A tyrosine, flanked by a valine and a phenylalanine in a hydrophobic loop, marked the binding site on the target, a SUKH-4 family immunity protein from Streptomyces zhihengii. All structures and binding outcomes were predicted by computer, and none was measured.

Target sequence: MLTTIPPQRLLDVFGITGVVYFAIPQESGLRQETAGFLSSTGLPTSKWFTPEDDLEERESISRTSGLLEYFEDEGSEAPAGCENWEVLGRLLHWTIFIDPESGKVYEIPEGDDVITEIHTDVTSLVHALIVLQEGEREFKGISDPDYTVHADIVERMKSEILRIDETPFSGAESCWNRLFEEISLGMWG

Starting binder, 64 residues: RPTYRVEVEDGNLSLIETDDDGRRAIRRYDLETGEPHVLSADLTSELTEDDLDELFKRLAKRFA

The binder's first strand lay along this loop, with backbone hydrogen bonds from binder P2 and Y4 to target A23 and Y21. Its helix rested against target Q8, L11, I16 and Y21. Each trial applied several replacements to the incumbent, the best design up to that point.

In trial 1, R1M/E7D/L59V/R62F was built from the starting design and predicted to be the weaker binder. It removed the salt bridges from binder R1 and R62 to target E86 and D12, and shortened L59, which had touched target L11 and I16. No reliable pose emerged to distinguish these effects.

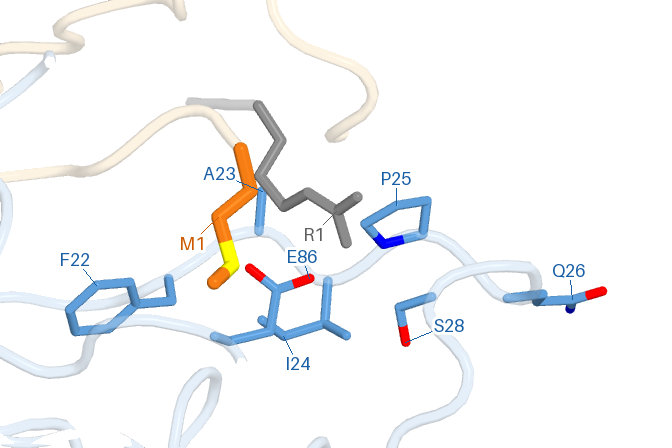
R1M near target F22, I24 and E86, with the old side chain in gray, the new one in orange and target residues in blue. These views use one predicted model apiece and draw its polar contacts as dashes; the text counts only contacts that most of the models share.

In trial 2, T3Y/R5K/L59Y/F63L looked like a worse binder than the incumbent in the model. Binder T3 had fitted against target V20, F22 and D53, and L59 against L11 and I16. Tyrosines may have crowded these sites, but the variant's placement was uncertain.

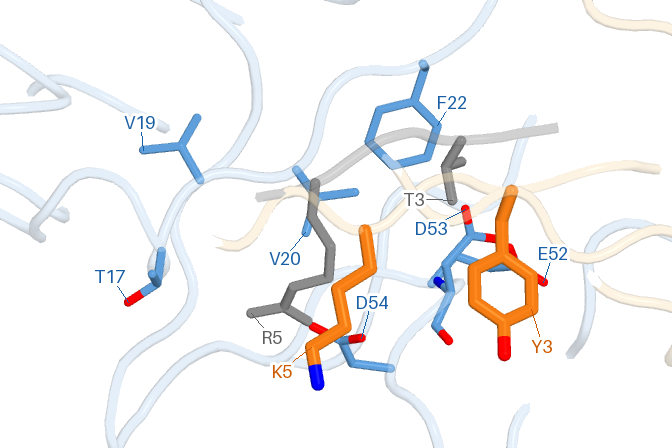
T3Y and R5K, overlaid on the earlier pose, near target V20, F22 and D53.

In trial 3, the computed affinity of Y4H/R58I/L59F/F63P came out far behind. Binder Y4 had paired with target Y21, and F63 had covered target I16. Proline removed that aromatic cover and could have disturbed the helix end, although no dependable complex was available to show this.

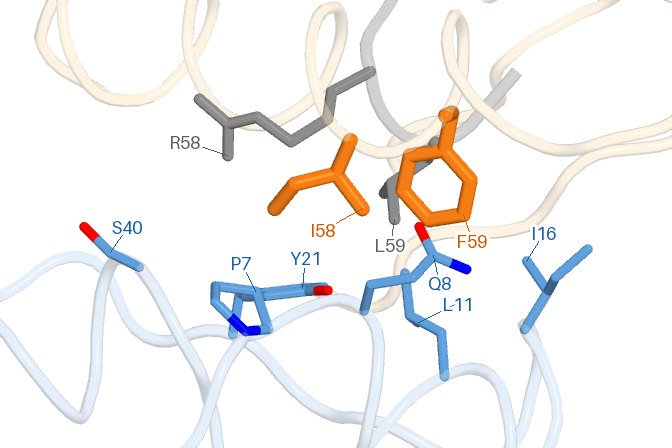
L59F and R58I near target L11, I16, Y21 and S40.

Trial 4, R1K/R5H/E7K/L59I, gave a much weaker predicted binder. Lysine preserved the charge that binder R1 had offered target E86, while histidine shortened the side chain lying over target V20. Isoleucine at 59 added a β-branch, which helices accommodate less readily than leucine. The pose was unresolved, leaving the cause open.

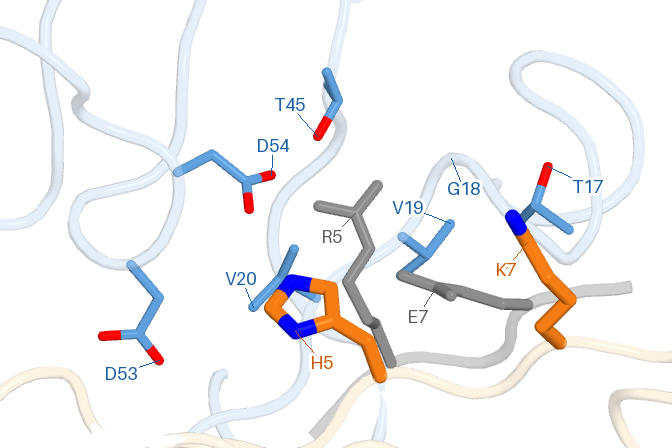
R5H and E7K, overlaid on the earlier pose, near target T17, V20 and D53.

In trial 5, Y4R/R5F/E46A/L55S looked far worse in the prediction and had no credible pose. Alanine removed binder E46's like charge near target E27, but serine gave up the hydrophobic bulk that L55 had placed against target Y21. That loss, or the two strand replacements, may have outweighed any electrostatic relief.

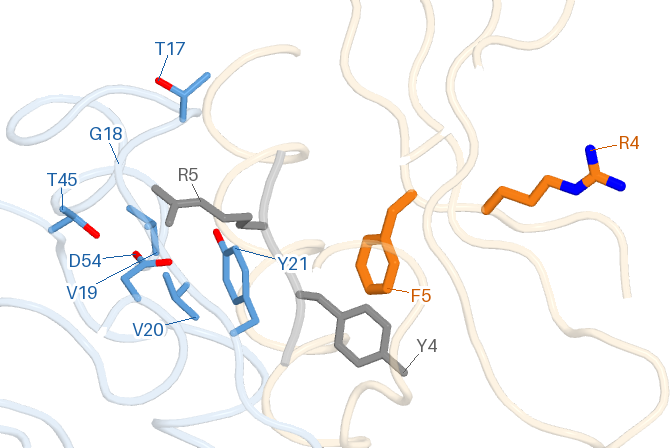
R5F and Y4R, overlaid on the earlier pose, near target V20, Y21 and T45.

In trial 6, the modelled affinity of P2K/R5S/E46W/R62K came out about even. Binder K2 kept the backbone bond to target A23, and K62 kept the salt bridge to D12 while also reaching I16. Binder W46 traded a repulsion for packing on target A23, I24 and P25, whereas S5 only grazed V19 and V20. Gains and losses may have cancelled, and the starting design remained the incumbent.

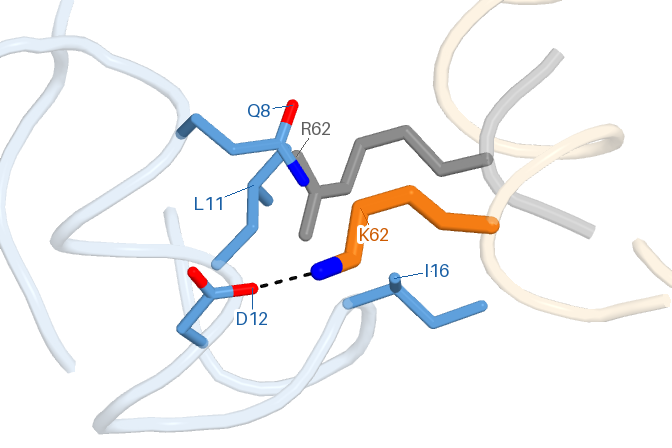
R62K near target Q8, L11, D12 and I16.

Trial 7, R1M/P2T/R24E/R62Y, was predicted to be neither stronger nor weaker. Binder M1 exchanged the salt bridge to target E86 for packing on F22 and I24, and T2 preserved the bond to A23. Binder Y62 hydrogen-bonded to target Q8 and D12 and lay against L11 and I16, while position 24 stayed clear of the target. Neither original salt bridge therefore seemed indispensable, but the variant was not retained.

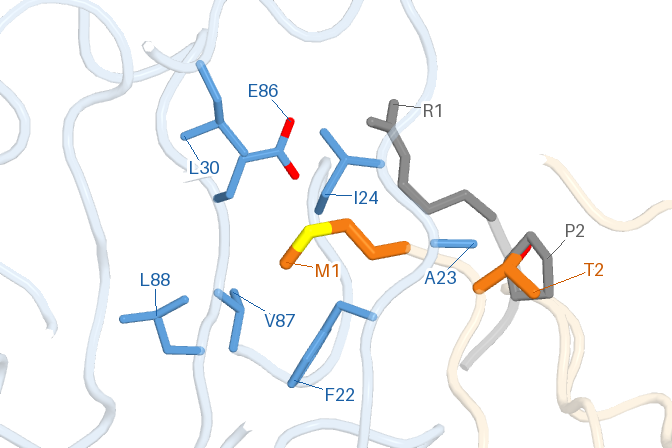
R1M and P2T near target F22, A23, I24 and E86.

In trial 8, R1Q/Y4I/R5I/L59I looked like a far worse binder in the model. It neutralized the partner of target E86 and placed isoleucines opposite target V20, Y21 and L11. Added hydrophobicity along the strand was apparently not sufficient, though no trustworthy pose showed why.

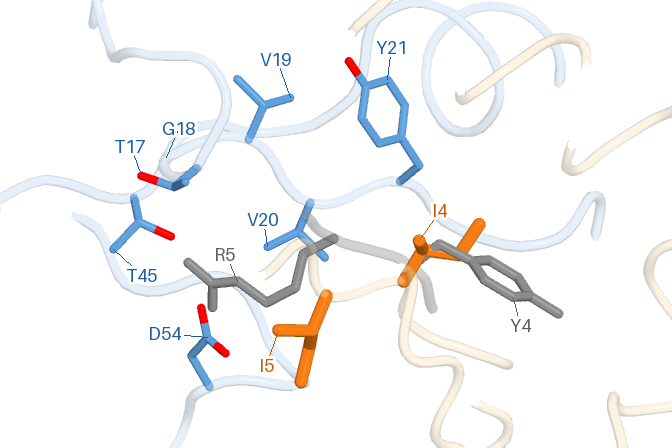
R5I and Y4I, overlaid on the earlier pose, near target V19, V20 and Y21.

In trial 9, the predicted affinity of R1F/V6A/E7D/F63Y fell far behind. Binder V6 and E7 had only brushed target I16 and T17. Phenylalanine removed the charge facing target E86, and tyrosine added a hydroxyl to the ring on I16. The variant could not be placed with confidence, so the loss went unexplained.

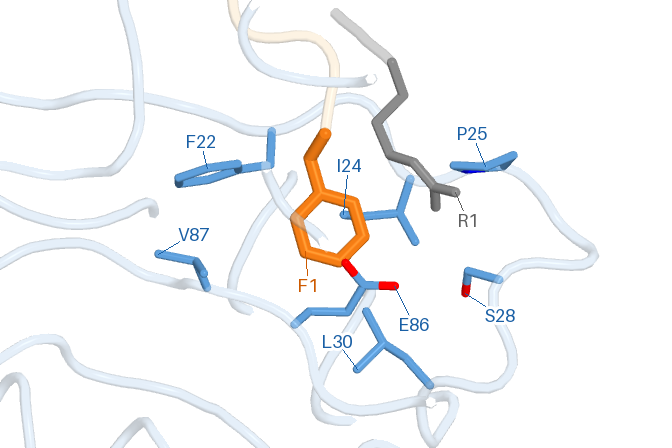
R1F near target F22, I24 and E86.

Trial 10, L13I/T18E/L55F/F63Y, yielded a weaker predicted binder with no settled pose. Binder T18, on the second strand, had touched target D53, which a glutamate could repel. The larger ring at 55 and the hydroxyl at 63 might also have fitted poorly against target Y21 and I16.

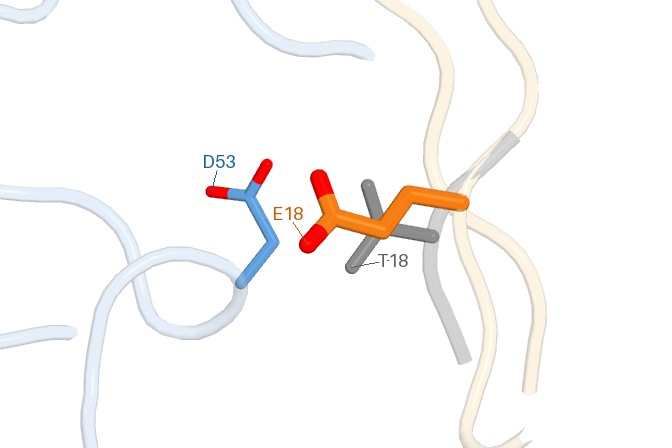
T18E beside target D53.

In trial 11, R1M/D51Y/R58S/R62Y looked like a far better binder in the model and became the incumbent. In the binder helix, D51 had made no lasting contact, whereas Y51 packed on target S39 and hydrogen-bonded to its backbone. S58 gave up only a glancing contact with target S40. Binder M1 lay against target F22, I24 and E86, Y4 gained A23, and Y62 covered Q8, L11 and I16 while bonding to the L11 backbone. Because R1M and R62Y had also appeared in the neutral trial 7, the new anchor at 51 was a plausible contributor, although it was never tested alone.

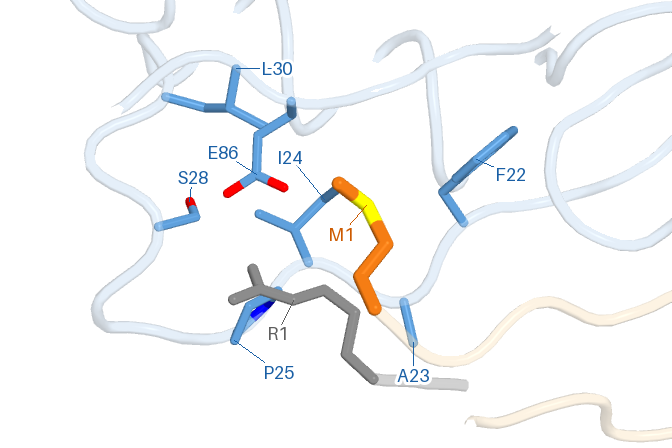
R1M near target F22, I24 and E86.

In trial 12, the computed affinity of N12Y/R27H/Y51E/F63E came out far behind the new incumbent. Binder E51 lost the hold on target S39, and E63 scarcely reached I16, while positions 12 and 27 remained outside the interface. The binder shifted, and its P2, R5 and T18 lost contacts with target A23, T45 and D53, respectively. Carboxylates appeared to be poor substitutes for the two rings.

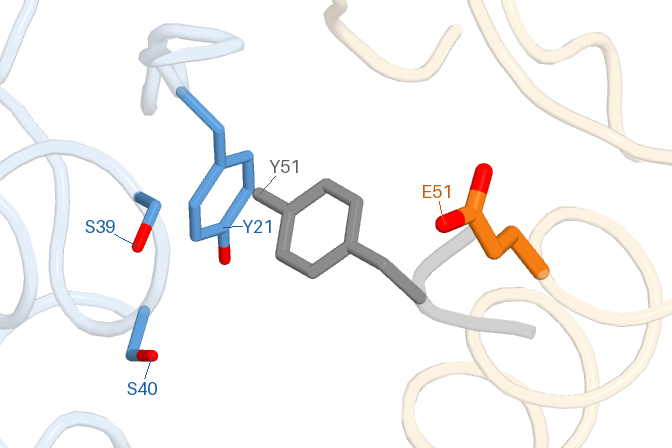
Y51E near target Y21, S39 and S40.

Trial 13, Y4F/T18I/L59I/Y62F, produced a much weaker predicted binder. Binder F4 reproduced the contacts of Y4, but I18 largely withdrew from target D53. Whereas binder L59 had spanned target L11, I16 and Y21, I59 reached only Y21. F62, lacking a hydroxyl, lost the bond to the target L11 backbone and moved from Q8 toward D12. Even conservative replacements thus seemed to loosen the fit of the helix.

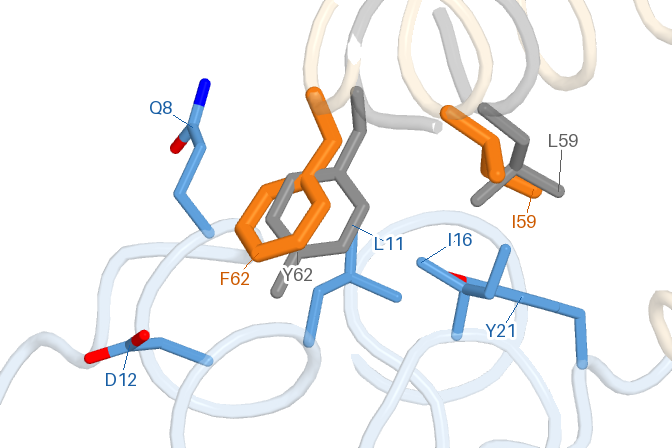
Y62F and L59I near target Q8, L11, D12, I16 and Y21.

In trial 14, Y51R/E54S/L59F/F63L looked far worse by prediction. Binder R51 hydrogen-bonded to target S39 without the tyrosine's packing, L63 barely reached I16, and position 54 stayed out of contact. F59 kept the leucine's partners, and Y4 gained contacts with target Y21 and S39, but binder R5 and T18 lost T45 and D53. Ring packing at 51 and 63 may have mattered more than the added contacts.

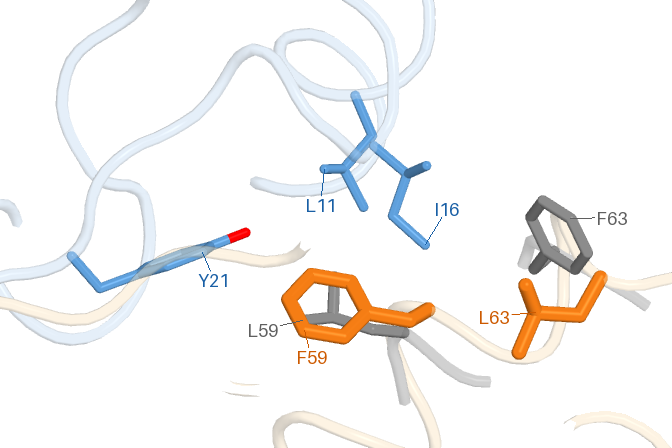
L59F and F63L near target L11, I16 and Y21.

In trial 15, the predicted affinity of P2T/V6A/E7K/L47M came out ahead, and this variant became the incumbent. Binder M47, in a loop, reached target A23, which L47 had not steadily touched. T2 kept its backbone bond to A23 but lost the proline's packing, A6 still met target I16, and K7 pulled away from T17. Binder T18 and Y62 lost contact with target D53 and I16. The flexible methionine may have helped, but the contacts did not fully explain the gain.

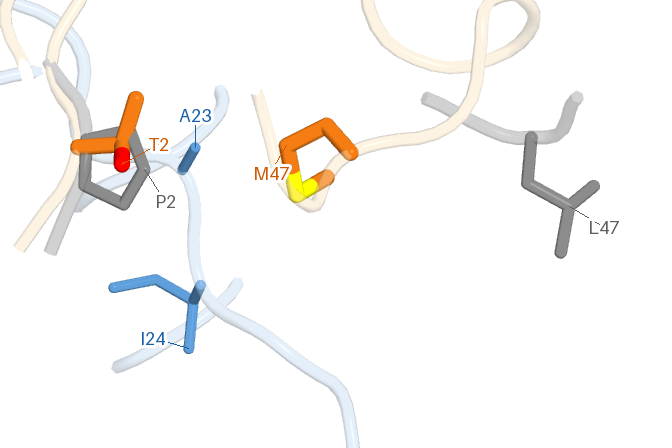
P2T and L47M near target A23 and I24.

Trial 16, L13D/D19Y/L55I/Y62N, was predicted to bind far more weakly and gave no reliable pose. Asparagine removed the ring lying on target Q8 and L11, and isoleucine reshaped the contact with Y21. Binder L13 and D19 had been marginal to the interface, though a charge at 13 could have destabilized the binder's fold.

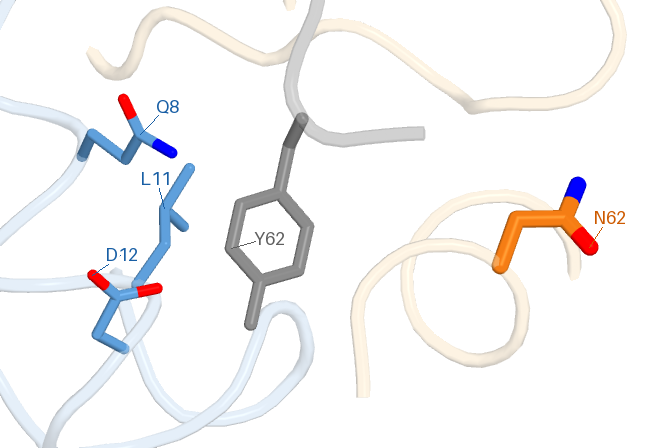
Y62N, overlaid on the earlier pose, near target Q8, L11 and D12.

In trial 17, Y4W/R5K/Y62P/F63W looked like a far worse binder in the model. In the incumbent, binder R5 lay across target V20, hydrogen-bonded to T45 and the T17 backbone, and formed a salt bridge with D53, a network that lysine could hardly reproduce. Proline probably disrupted the helix, and the tryptophans added bulk, but the uncertain pose left these explanations tentative.

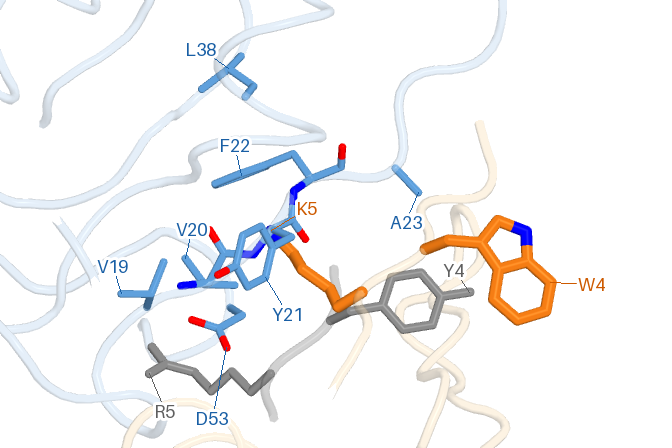
R5K and Y4W, overlaid on the earlier pose, near target V20, Y21, A23 and D53.

The best design overall came from trial 15 and carried R1M/P2T/V6A/E7K/L47M/D51Y/R58S/R62Y. Its interface was modelled with confidence, and it was predicted to bind far better than the starting design.

Final sequence: MTTYRAKVEDGNLSLIETDDDGRRAIRRYDLETGEPHVLSADLTSEMTEDYLDELFKSLAKYFA

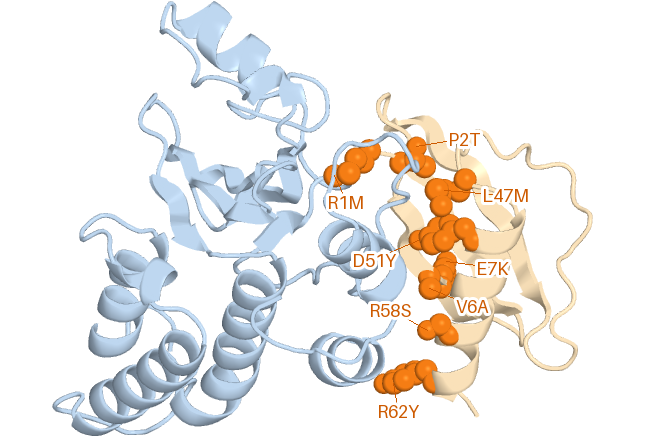
The whole final complex, with the target in pale blue, the binder in pale orange and side chains that differ from the start as orange spheres.

The predictions favored a binder that paired with the target loop and covered the neighboring hydrophobic surface with a helix. Binder positions 2 and 4 supplied backbone bonds to target A23 and Y21. Position 2 tolerated proline, lysine or threonine, whereas the best designs kept tyrosine at 4 and a small threonine at 3. Arginine at 5 linked target T17, T45 and D53, although serine appeared in one neutral variant. Methionines at 1 and 47 suited target F22 and A23. On the helix, the favored side chains were tyrosine at 51 against target S39, leucines at 55 and 59 against Y21 and L11, tyrosine at 62 against Q8 and L11, and phenylalanine at 63 against I16.

The predictions argued against charged residues at binder positions 51 and 63, glutamate beside target D53, and proline in the helix. Every variant that altered binder Y4, L55, L59 or F63 was predicted to bind more weakly, even with a similar side chain. Because replacements were always made in groups, these preferences remained inferences about the individual positions.